# Designing a nanobody against a PadR-like regulator

The target is a PadR-like family transcriptional regulator from Natronobacterium texcoconense: MNGGRKSMNTDSRVRTLALAILEALDRFGTLSGRVLHARVEETIPEIHPSEYAEALQRVRTLELVEEIDAGYAWLYSLTNTGVVVLEKHRSDNDLGLC

The starting binder is a 120-residue nanobody: QVQLQESGGGLVQPGGSLRLSCAASGLNFYYFVVSWYRQAPGKERELVATTSRGGGSTQYADSVKGRFTISRDNAKNTVSLQMNSLKPEDTAVYYCNLAIRVDGEELHYWGQGTQVTVSS

The site spans target strands carrying Glu66, Ile68, Leu75 and Ser77, along with neighbouring loops and helices. The binder initially meets it through all three complementarity-determining loops, CDR1 to CDR3. Numbering is sequential along each chain, without an antibody scheme. All structures and outcomes here are computed, and only experiments could confirm them.

## The starting contacts of the three loops

Is the candidate with p.Asn28Leu and p.Arg53Trp predicted to bind better than the starting design, worse, or the same? Worse. In CDR1, Asn28 only grazes target Asp69, but CDR2's Arg53 forms a salt bridge with Glu66 and a hydrogen bond to Ser77. The candidate cannot be placed reliably. Losing the charge pair may matter, though neither mutation is tested alone.

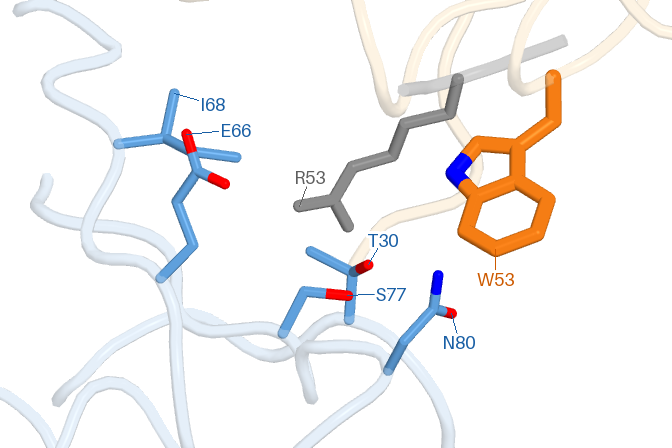
Close-up of p.Arg53Trp near target Glu66 and Ser77, with the old side chain gray, the new one orange and target residues blue. Dashes in these pictures mark polar contacts in a single prediction; some don't hold up in repeat predictions, and the text doesn't count them.

Do p.Arg53Asp and p.Asp103Ser help or hurt predicted binding? They hurt. Aspartate at 53 would face target Glu66 with a like charge. In CDR3, Asp103 pairs backbones with target Thr30, hydrogen-bonds to Ser32's side chain and backbone, and rests against Val35. No dependable pose emerges, and either mutation could be responsible.

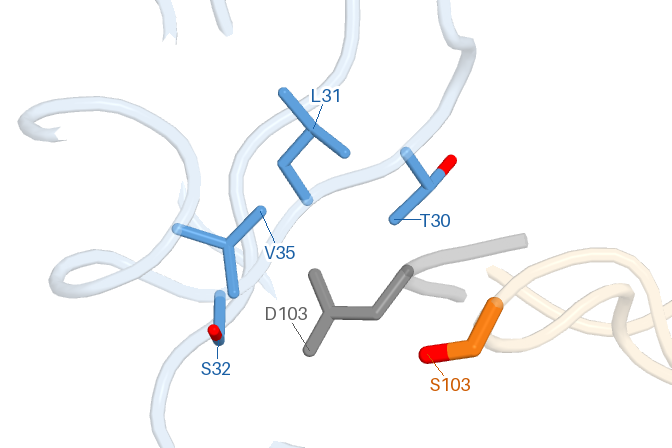
The p.Asp103Ser candidate overlaid on the earlier pose, near target Thr30, Ser32 and Val35.

Do p.Leu27Arg and p.Val102Tyr compromise modelled recognition of the target? Probably. CDR1's Leu27 lies against target Ala70, and CDR3's Val102 against Leu31 and Leu75. Larger, more polar side chains may suit these nonpolar contacts poorly, but the candidate's placement is uncertain.

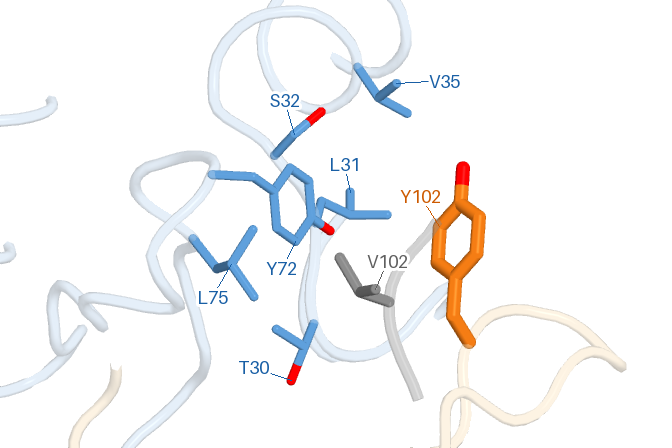
The p.Val102Tyr candidate overlaid on the earlier pose, near target Leu31 and Leu75.

Is the candidate with p.Leu27Met and p.Tyr31Leu expected to bind worse than the current lead? Yes. These CDR1 mutations alter the residue touching target Ala70 and remove the ring lying against Glu66 and Ile68. Both replacements are hydrophobic, yet no convincing complex results.

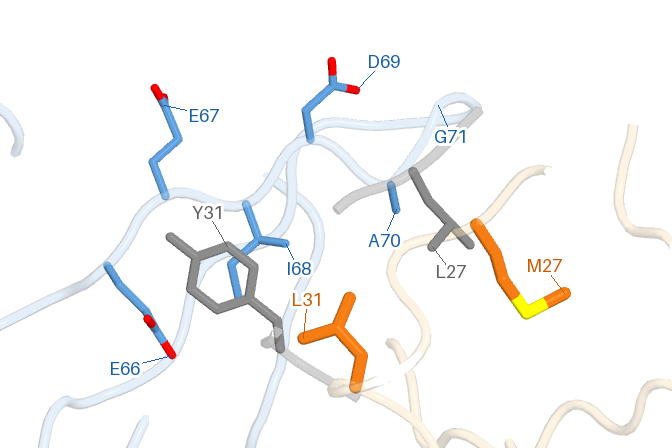
Close-up of p.Tyr31Leu and p.Leu27Met near target Glu66, Ile68 and Ala70.

True or false: p.Tyr31Met alone costs the binder some predicted binding. True, and the pose is again unresolved. Like leucine, methionine lacks tyrosine's flat ring and hydroxyl, which may suit the partly polar surface of target Glu66 and Ile68.

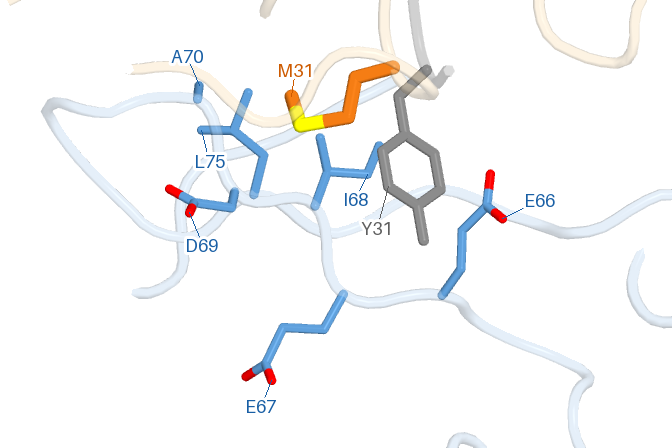
The p.Tyr31Met candidate overlaid on the earlier pose, near target Glu66 and Ile68.

Does p.Asp103Leu make predicted binding better, worse, or the same? Worse, with no reliable pose. Leucine is similar in shape to aspartate but cannot accept side-chain hydrogen bonds, a likely handicap beside target Ser32.

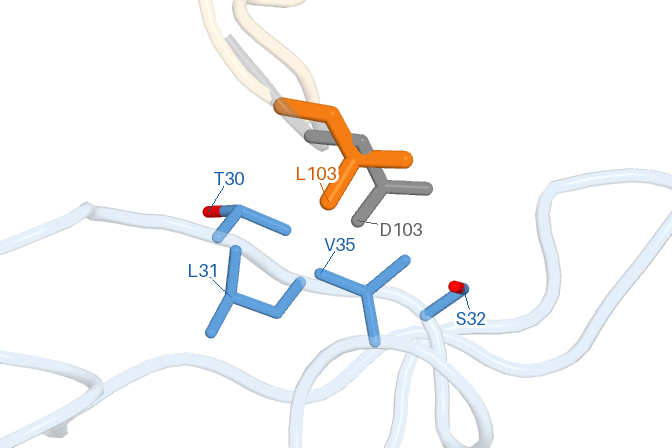
The p.Asp103Leu candidate overlaid on the earlier pose, near target Thr30, Ser32 and Val35.

## The strand around target Asp69 and the loop bases

Do p.Asn28Thr and p.Ala99Val help or hurt predicted binding? They help greatly, and this candidate becomes the current lead. Where Asn28 only brushed target Asp69, Thr28 makes two hydrogen bonds to its backbone, one from its own backbone. CDR3's position 99 has no steady target contact before or after. Binder Phe32 also gains contact with Ala70, and Ile100 with Ile68 and Leu75. The new β-branched residues may steady their loops, but their contributions cannot be separated.

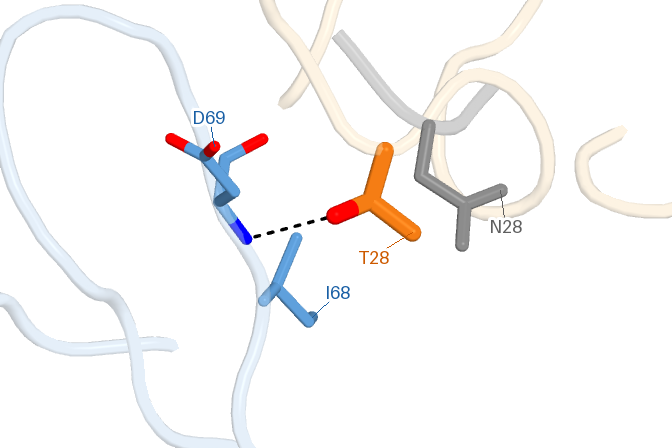
Close-up of p.Asn28Thr beside target Ile68 and Asp69.

Does p.Val33Pro compromise modelled recognition? No, recognition improves, and the mutation joins the current lead. Neither residue at this CDR1 position touches the target steadily, but the pose shifts. Binder Val2 takes over backbone pairing with Asp69 from Thr28, Gln1 meets Gly71, and Leu27 moves from Ala70 to Ile68. Proline restricts the backbone, so it plausibly acts by reshaping the loop.

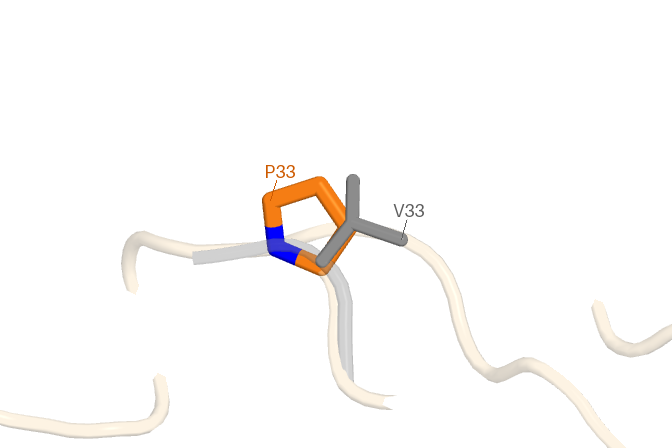
Close-up of p.Val33Pro, with the old binder overlaid on the new pose and no target residue close enough to draw.

## CDR3 beside target Thr30

Is the candidate with p.Ile100Gly and p.Arg101Thr expected to bind worse than the current lead? Yes, far worse, and it lacks a dependable pose. In the lead, Ile100 now rests on target Thr30, which Arg101 scarcely reaches. Glycine removes that packing and may loosen the loop, though the mutation at 101 could also contribute.

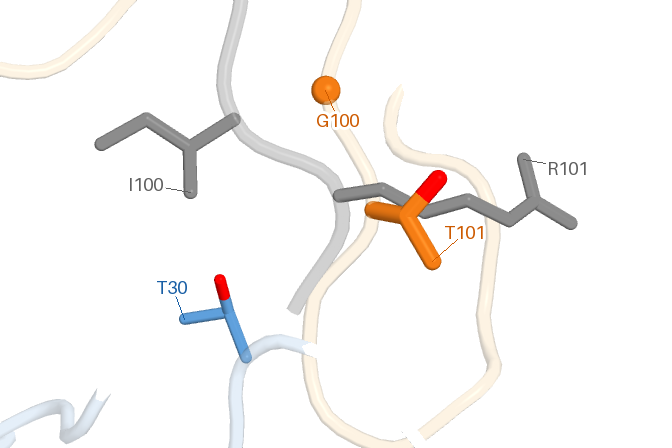
Close-up of p.Ile100Gly and p.Arg101Thr beside target Thr30.

True or false: p.Asp103Trp costs predicted binding. True, and the loss is large. Asp103 still holds target Thr30 and Ser32 in the lead, whereas the candidate has no settled placement. A bulky indole presumably cannot reproduce the carboxylate's hydrogen bonds.

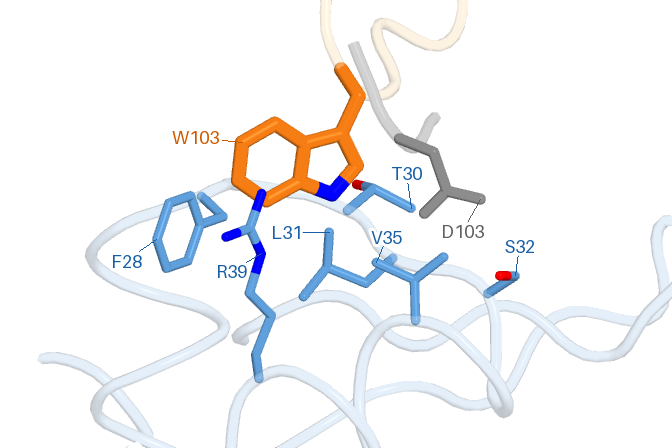
The p.Asp103Trp candidate overlaid on the earlier pose, near target Thr30, Ser32 and Val35.

With p.Asp103Val, is predicted binding better, worse, or the same? Far worse, again without a trustworthy pose. Small, medium and large hydrophobic replacements all lose ground, suggesting that the bonds to target Ser32 matter more than covering Val35.

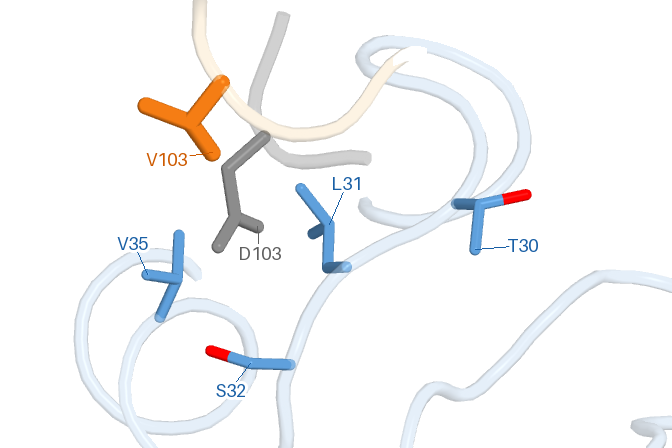
Close-up of p.Asp103Val near target Ser32 and Val35.

## The rim of the interface

Does p.Gly26Ile help or hurt predicted binding? It hurts badly. CDR1's Gly26 only skims target Ile68 and Asp69, while isoleucine lies against Glu66 and Ile68. Binder Leu27 gains packing and a backbone hydrogen bond with Glu66, and Thr28 reaches Thr79. However, Leu27 and Phe32 both leave Ile68, and Tyr30 loses its hydrogen bond to Asn80. The added bulk seems to displace more valuable contacts than it creates.

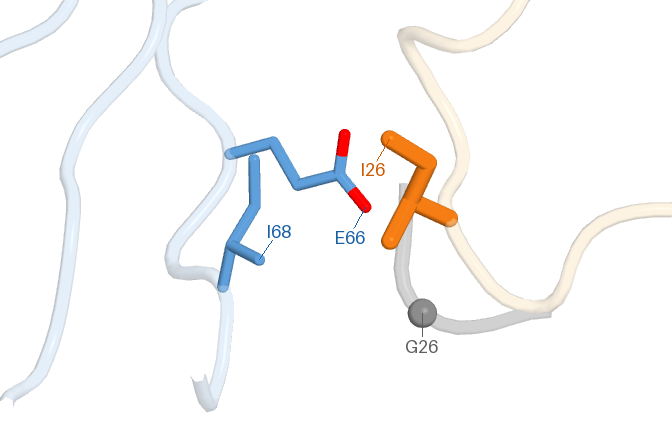
Close-up of p.Gly26Ile near target Glu66 and Ile68, with the old binder overlaid on the new pose.

Does p.Tyr30Thr compromise modelled recognition? Yes. CDR1's Tyr30 hydrogen-bonds to target Asn80, which threonine hardly touches. Binder Asp103 gains packing against Ser32, but that does not compensate. Threonine keeps a hydroxyl yet apparently lacks the reach.

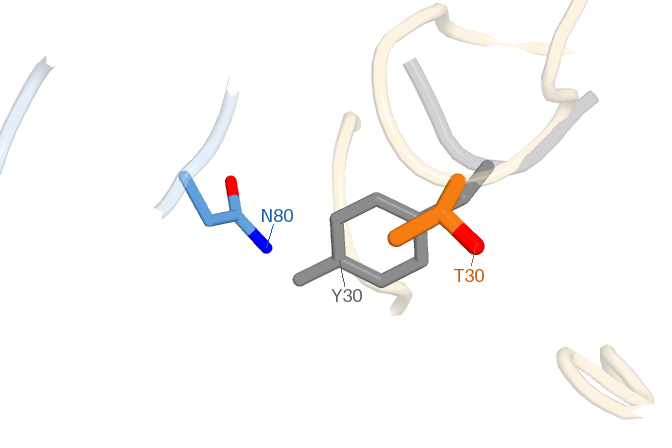
Close-up of p.Tyr30Thr beside target Asn80.

Is the p.Tyr109Ile candidate expected to bind worse than the current lead? No, it is better, and it becomes the lead. Tyr109, at the end of CDR3, only grazes target Ala70, and isoleucine makes no steady target contact. The contacts do not explain the gain.

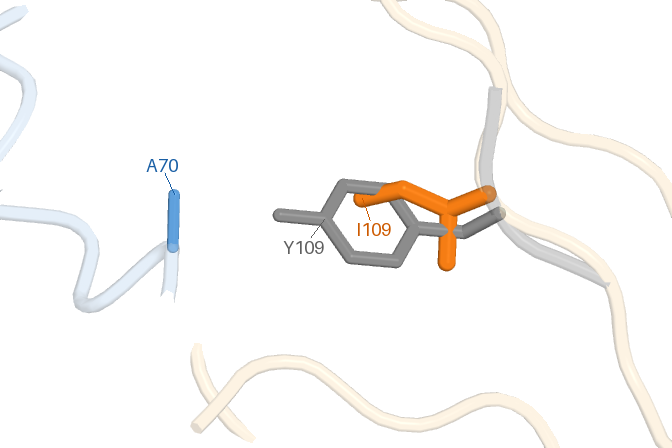
Close-up of p.Tyr109Ile near target Ala70.

## Side chains along CDR1 and CDR3

True or false: p.Tyr31Phe costs predicted binding. True. In the current lead, Tyr31 lies against target Thr79 and Asn80 and hydrogen-bonds to Asn80's backbone. Phenylalanine keeps the packing but loses the bond, which points to the hydroxyl as useful.

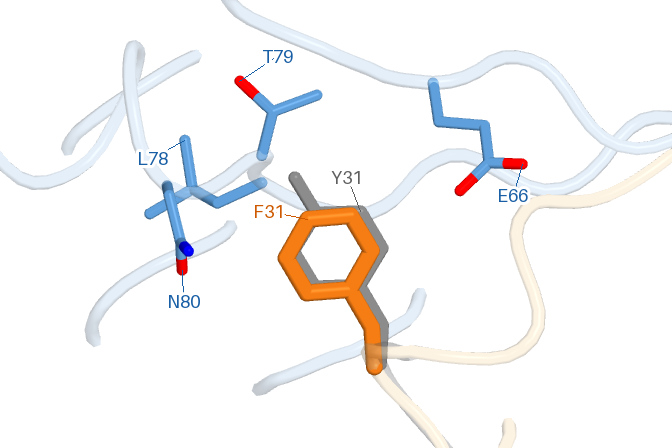
Close-up of p.Tyr31Phe beside target Thr79 and Asn80.

Does p.Val102Lys leave predicted binding better, worse, or the same? Far worse, with no reliable placement. Val102 sits against target Leu75. Together with the earlier, less conclusive tyrosine candidate, this suggests that the spot suits a compact nonpolar side chain.

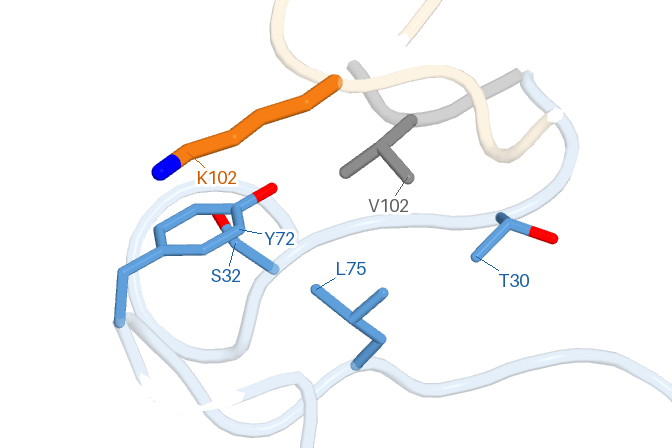
The p.Val102Lys candidate overlaid on the earlier pose, near target Tyr72 and Leu75.

Does p.Arg101Asn help or hurt predicted binding? It hurts greatly, leaving the pose unresolved. Arg101's faint contact with target Thr30 does not explain this. The result does show that position 101 is sensitive by itself, so the earlier double mutation's loss cannot simply be assigned to Gly100.

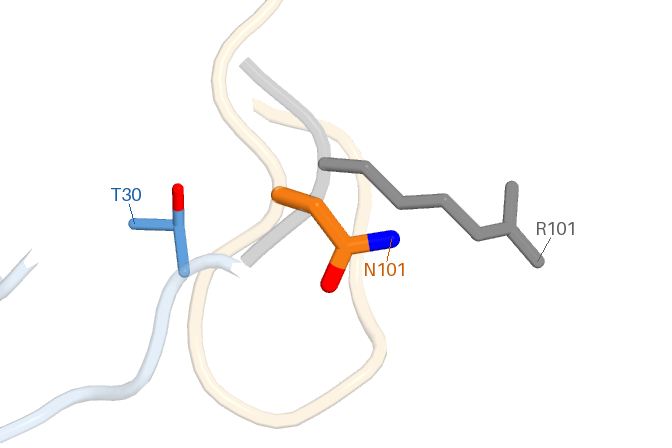
The p.Arg101Asn candidate overlaid on the earlier pose, near target Thr30.

Does p.Phe32Ile compromise modelled recognition? Yes, severely. CDR1's Phe32 rests on target Ile68, whereas isoleucine has no steady contact with the target. Both are hydrophobic, so the ring's reach and breadth probably matter.

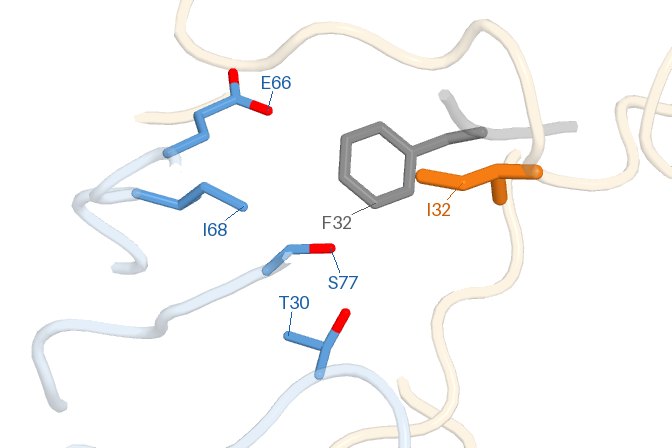
Close-up of p.Phe32Ile near target Ile68.

## What this target wants

The best design carries p.Asn28Thr, p.Val33Pro, p.Ala99Val and p.Tyr109Ile. It has a confidently modelled interface and is predicted to bind far better than the start: QVQLQESGGGLVQPGGSLRLSCAASGLTFYYFPVSWYRQAPGKERELVATTSRGGGSTQYADSVKGRFTISRDNAKNTVSLQMNSLKPEDTAVYYCNLVIRVDGEELHIWGQGTQVTVSS

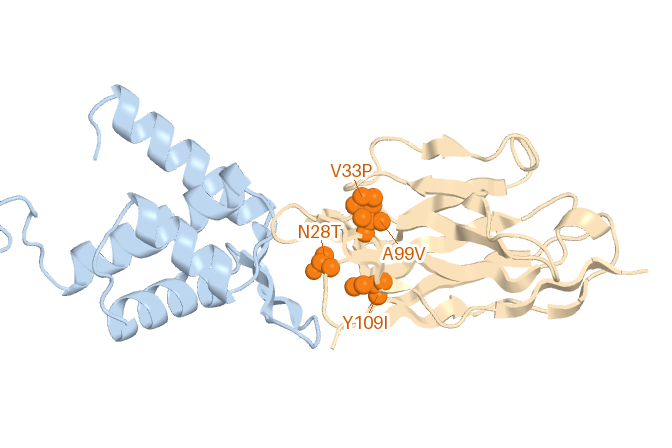
The whole final complex, with the target pale blue, the binder pale orange and side chains that differ from the start as orange spheres.

In CDR3, the predictions favor Asp103 for hydrogen bonding at the target's Thr30–Ser32 loop, a compact hydrophobic Val102 against Leu75, and Ile100 against Thr30. In CDR1, they favor Phe32 and Leu27 over target Ile68, with tyrosines at 30 and 31 to hydrogen-bond to Asn80. Binder Thr28 ends up bonded to Glu66, while the backbone of Gln1 and Val2 holds Asp69. Arg53's initial salt bridge is absent from the final interface.

The predictions also favor Pro33, Ile109 and, in combination with Thr28, Val99, although none of those three makes steady target contact. They argue against hydrophobic residues at 103, lysine at 102, bulk at 26, trimming the aromatic side chains at 30 to 32, and treating Arg101 as expendable because it makes so little contact.